Side-chain edits in a minibinder against a CBS domain-containing protein

The target was a CBS domain-containing protein, or possibly one domain of it. Its binding site comprised an exposed strand, the loops on either side and one face of a neighbouring helix.

Target sequence: MSTTLERPSTDLTVGELMQPPGLQISDDATADTAMDVLLSSGTGHLLVRDEDGRCAGLLTRLHLAPFQARSWYTEHTRVRDIRHDRGPFATASMPVALAATAMRSRGLDAWPVIDHDGHAIGLLTA

Starting minibinder, 69 residues: SPPLILVELEAVDEKKKILTLRAVKDPKGTIIFQPVPYLKLKTPIKTLEPGKDYYLVQAGNNRIVLIEK

All structures and binding effects described here were computed, not measured.

In the starting model, binder residues 30 to 34 ran alongside the target strand, making backbone hydrogen bonds with target G22, Q24 and S26. Binder I5, I31, L56, Q58 and I64 met the helix, while binder loops flanked the paired strands. Each candidate was built on the working design, the best so far, and compared with it. Edits always refer to binder positions.

The first candidate was K28M+Q58H. Loop residue K28 had formed a salt bridge with target D28, and strand residue Q58 had touched target S40 and S41. The pair was predicted to be very harmful. No reliable bound arrangement emerged, and either the lost charge or a rigid ring beside the helix could have been responsible.

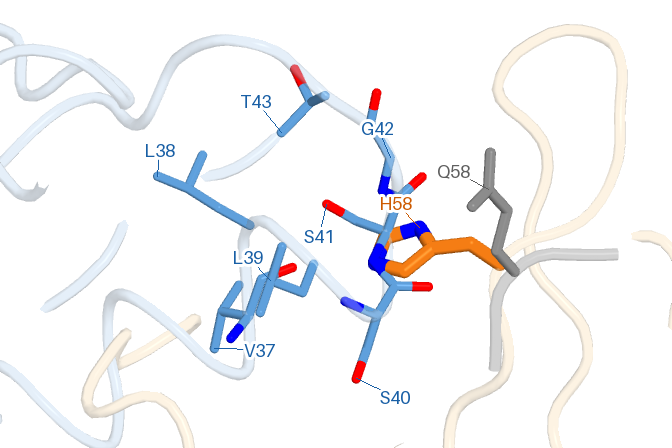
Q58H overlaid on the earlier pose beside target residues 37 to 43, with the old side chain gray, the new one orange and target residues blue. Only one of the repeated predictions is pictured each time, with dashes for its possible hydrogen bonds; only those that persist from model to model count as bonds in the text.

I31N+F33L+I64N changed strand residues that had rested against target V37, L23 and S41, respectively. This candidate was expected to be a far weaker binder and could not be placed with confidence. Burying polar asparagines is costly, a plausible cause, although the smaller leucine may have contributed.

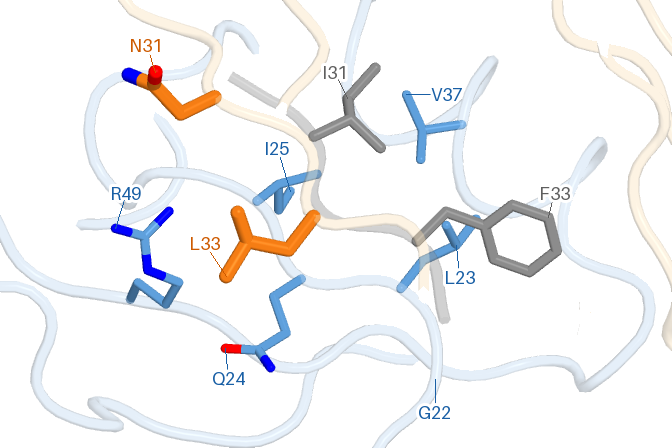
I31N and F33L near target L23, I25 and V37.

T30I altered a binder strand position that had hydrogen-bonded to target S26 through its backbone. The edit was predicted to be helpful and entered the working design. The contacts stayed the same, so they did not explain the gain; isoleucine may simply have suited the local strand better.

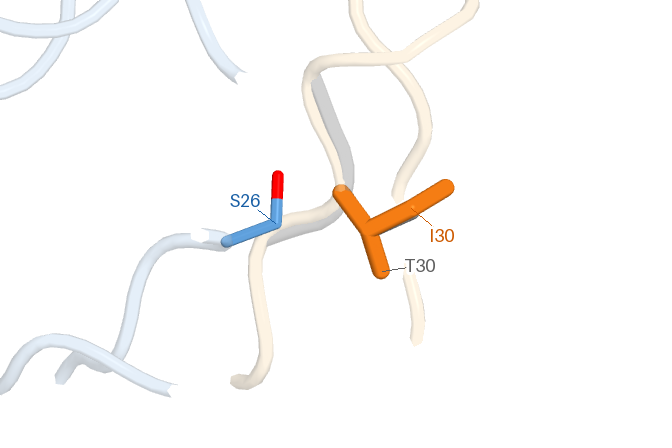
T30I beside target S26.

In L56V+V57I, strand residue L56 had leaned on target S40 and S41, while V57 had only grazed that S40. The predicted effect was very harmful. V56 hardly reached the target, I57 made no lasting contact, and the binder loop spanning 36 to 39 lost contacts with target Q19, G22 and L23. A shorter side chain at 56 may have changed how the binder sat.

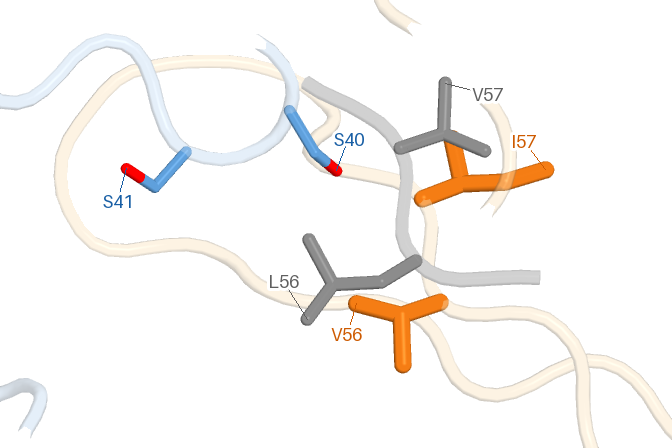
L56V and V57I with target S40 and S41.

I30P+L39V replaced the isoleucine paired with target S26 and a loop leucine lying against target L23. A much weaker binder was expected. P30 touched target A29 but lost the hydrogen bonds, V39 had no steady partner, and the salt bridge to target D28 disappeared. Proline lacks the amide hydrogen used in strand pairing, which probably explained part of the damage.

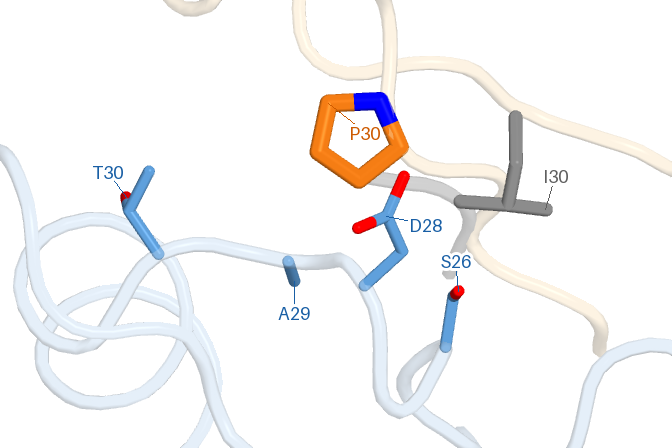
I30P among target S26, D28, A29 and T30.

Next came D26F+Y38V+V57Q. Loop residue D26 had hydrogen-bonded to target T30 and T33, Y38 had touched target Q19, and V57 had brushed target S40. Together the edits were predicted to be very harmful, leaving no dependable model of the complex. One likely cost was that phenylalanine could not replace the aspartate's hydrogen bonds.

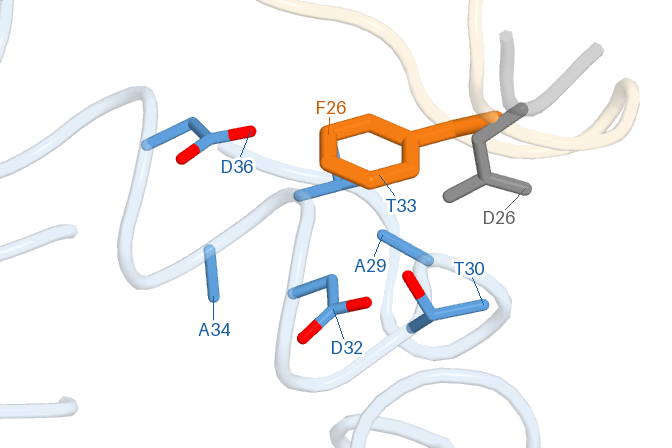
D26F overlaid on the earlier pose, near target T30, T33 and D36.

D26L+I32P+Q58R changed that same aspartate, the glutamine beside target S40 and S41, and I32, which had paired with target Q24 and touched target R49. This too was expected to be a far weaker binder, and its placement was uncertain. Leucine offered no side-chain hydrogen bonds and proline probably disrupted the strand, but their effects could not be separated from the arginine's.

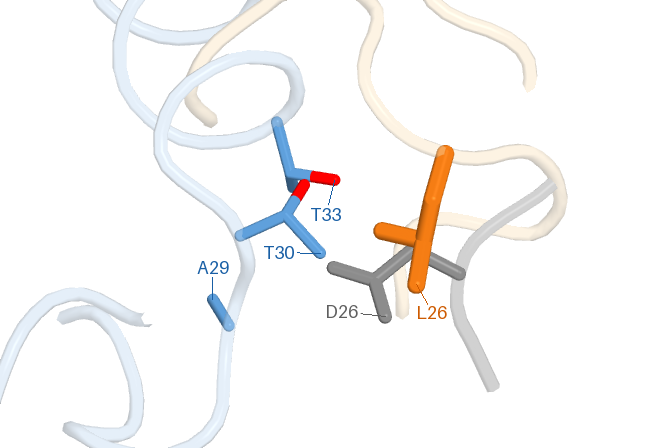
D26L overlaid on the earlier pose, with target A29, T30 and T33.

I5F+D26N enlarged a strand residue touching target D36 and neutralized the aspartate bonded to target T30 and T33. The combination was predicted to be severely harmful and gave no trustworthy pose. Asparagine may have been a poorer hydrogen-bond acceptor, or phenylalanine may have crowded the helix.

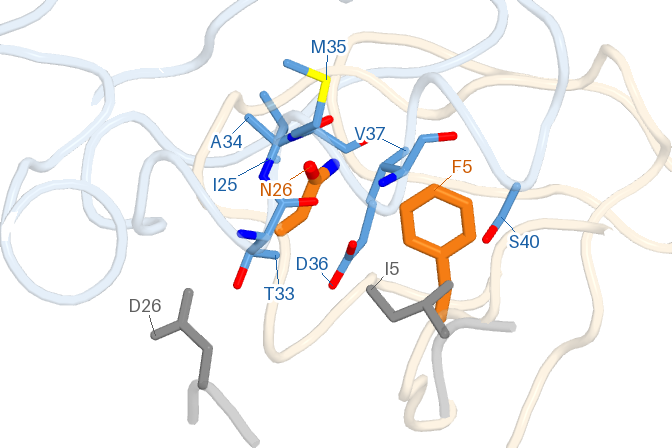
D26N and I5F overlaid on the earlier pose, near target T33, D36 and S40.

I32D+I64F replaced strand isoleucines that had lain against target R49 and S41, respectively. The expectation was a much weaker binder, with no convincing bound position. Although aspartate could in principle pair with arginine, it favors strands less than isoleucine does, and the bulk at 64 was another possible cost.

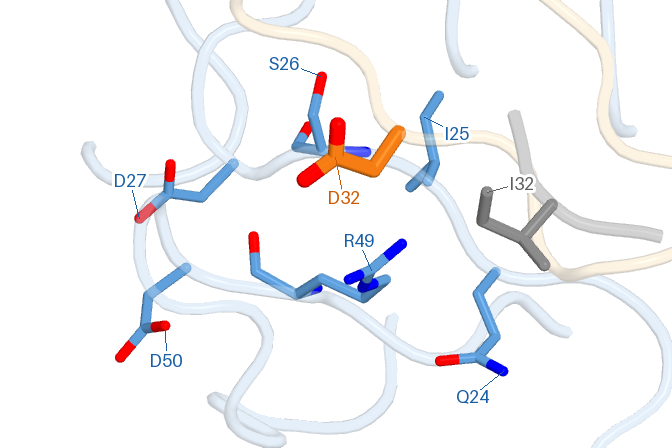
I32D overlaid on the earlier pose, near target Q24, S26 and R49.

In V36I+L56F, loop residue V36 had touched target P20 and G22, and L56 target S40 and S41. Enlarging both was predicted to be very harmful. The binder shifted, neither new residue kept a steady contact, and binder Y38 and L39 lost their partners. The larger side chains apparently did not fit the original arrangement.

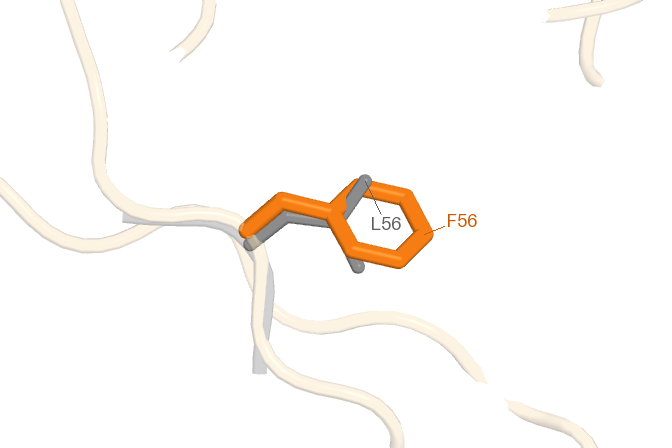
L56F with the old binder overlaid on the new pose and no target residue close enough to draw.

I30V+L39F trimmed the residue paired with target S26 and enlarged the one against target L23. The candidate was expected to be a far weaker binder, and no reliable complex was obtained. Since valine can keep backbone pairing, suspicion fell more on the phenylalanine, though neither edit was tested alone.

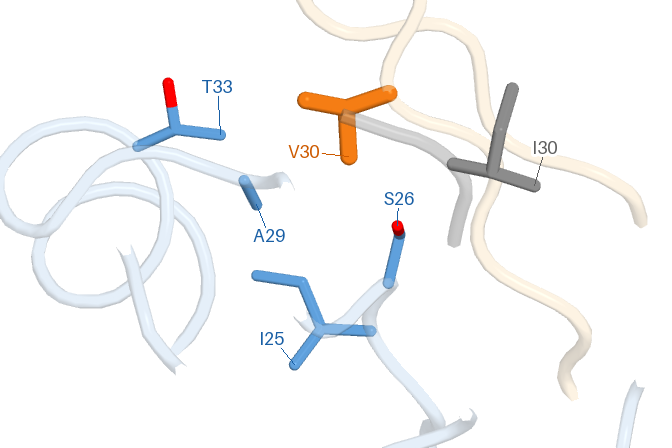
I30V near target I25, S26, A29 and T33.

L4R+Y38S+Q58D changed a loop leucine that had skimmed target S40, the tyrosine against target Q19, and the glutamine beside target S40 and S41. The set was predicted to be helpful and was carried forward. R4 made a backbone hydrogen bond with target S40, S38 hydrogen-bonded to target Q19, D58 kept the glutamine's contacts, and binder I31 reached target L23. The added hydrogen bonds may have helped, but no single edit could be credited.

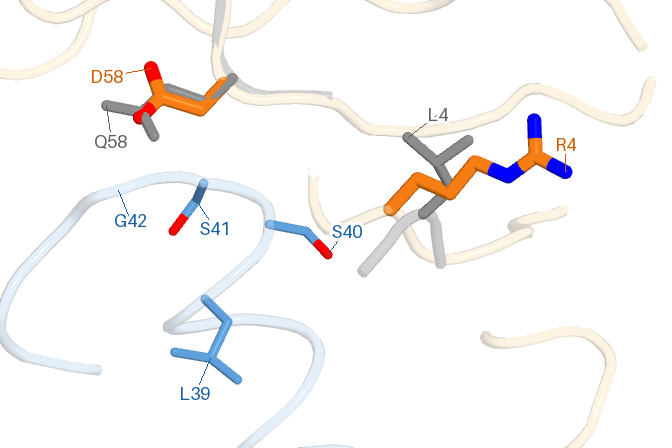
Q58D and L4R with target L39, S40, S41 and G42.

K28R+V36S edited the lysine bridging to target D28 and the valine against target P20 and G22. A stronger binder was expected, and this became the working design. R28 kept the salt bridge and also touched target R78 despite their like charges, while S36 retained only target P20. Elsewhere, binder I31 lost target L23, and binder K25 gained salt bridges with target D32 and D36 while nearing the positive target R70. Better overall charge pairing was one possible explanation.

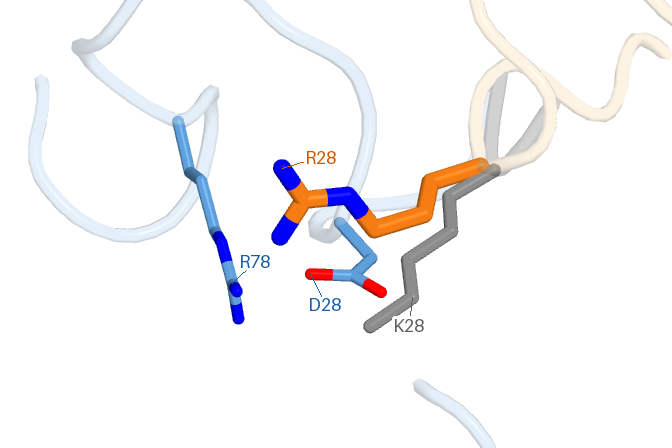
K28R with target D28 and R78.

R28K+Q34D reverted the arginine touching target D28 and R78 and changed a loop glutamine that had met target P21 and G22. The pair was predicted to be harmless but no improvement, so the working design stood. K28 kept the salt bridge without reaching target R78, and D34 preserved the glutamine's contacts. This suggested that the arginine's extra contact mattered little.

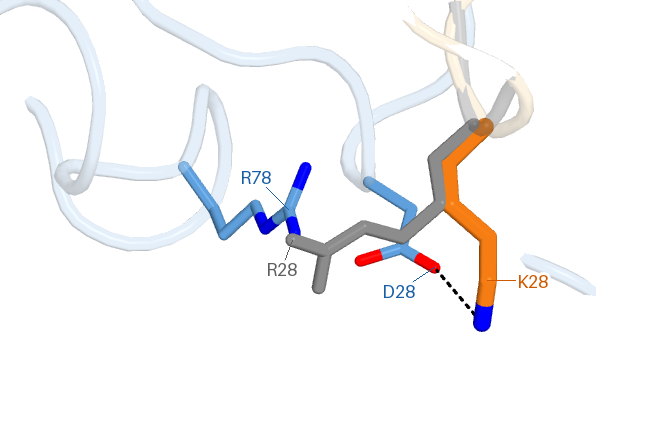
R28K with target D28 and R78.

I31K+I32W replaced strand residues resting on target V37 and R49, respectively. It was predicted to be harmful. K31 still touched target V37, and W32 kept its backbone pairing while spreading over target Q24, I25, S26 and R49. The broader contact brought no net benefit, perhaps because lysine put a charge beside a hydrophobic patch.

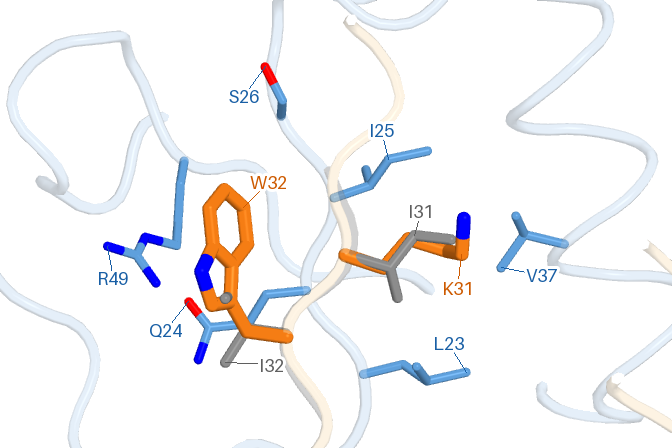
I32W and I31K near target Q24, I25, S26, V37 and R49.

P3S changed a loop proline that had touched target L39. Predicted to be harmless, with no clear gain, it was not kept. Serine held the same contact. The salt bridges of binder K25 vanished, as did its approach to target R70, which cautioned against giving those bridges much weight.

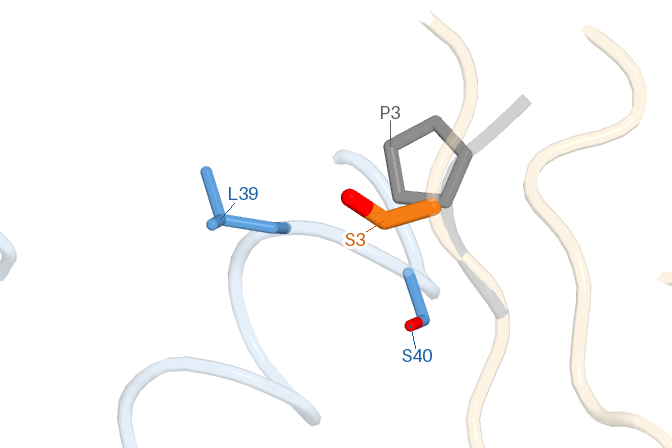
P3S beside target L39 and S40.

R28L+Q34H removed the charge paired with target D28 and replaced the glutamine beside target P21 and G22. Binding was expected to be about as strong as before, and the working design stayed. L28 touched target D28 without a salt bridge, while H34 kept the backbone bond and added target P20. The bridge seemed dispensable here, unless histidine compensated for it.

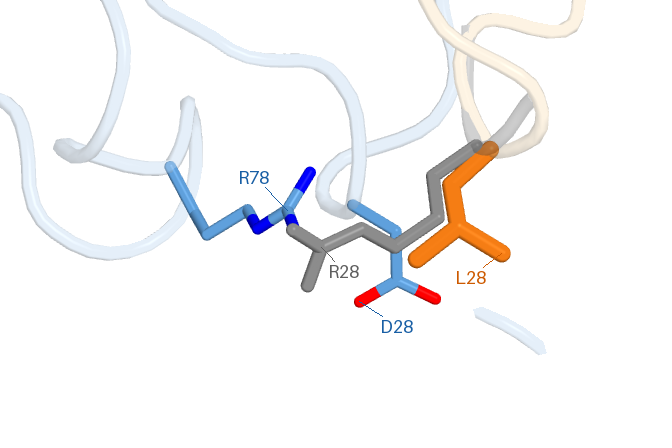
R28L with target D28 and R78.

The best design overall carried L4R+K28R+T30I+V36S+Y38S+Q58D. It was expected to be a far stronger binder than the start, and its interface was modelled with confidence.

Final sequence: SPPRILVELEAVDEKKKILTLRAVKDPRGIIIFQPSPSLKLKTPIKTLEPGKDYYLVDAGNNRIVLIEK

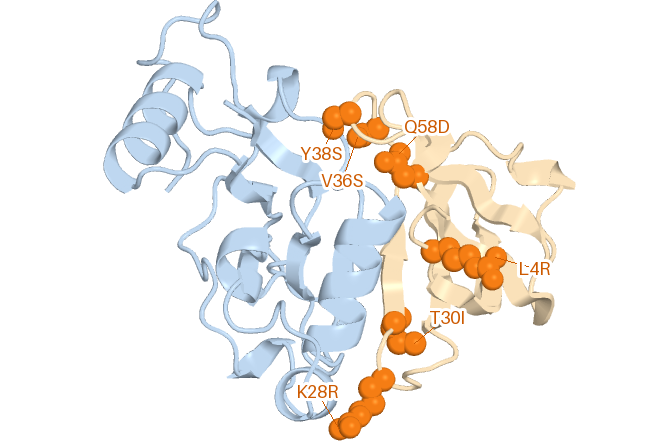
The final complex, with the target pale blue, the binder pale orange and side chains that differ from the start as orange spheres.

The predictions favored a binder strand paired with target G22, Q24 and S26, carrying isoleucines at 30 to 32 and phenylalanine at 33. Of the gains, only that from isoleucine at 30 was isolated. Around the strand, they favored medium aliphatic side chains at binder 5, 39, 56 and 64, against target L23 and the helix, and aspartate at binder 26 for target T30 and T33. Arginine at binder 4, serines at 36 and 38, and aspartate at 58 belonged to helpful combinations, while binder 3, 28 and 34 tolerated some variety. The changes to avoid, judged from combined edits, were proline in the pairing strand, polar replacements at 31 or 32, loss of the aspartate at 26, and shrinking or enlarging the binder's leucines at 39 and 56.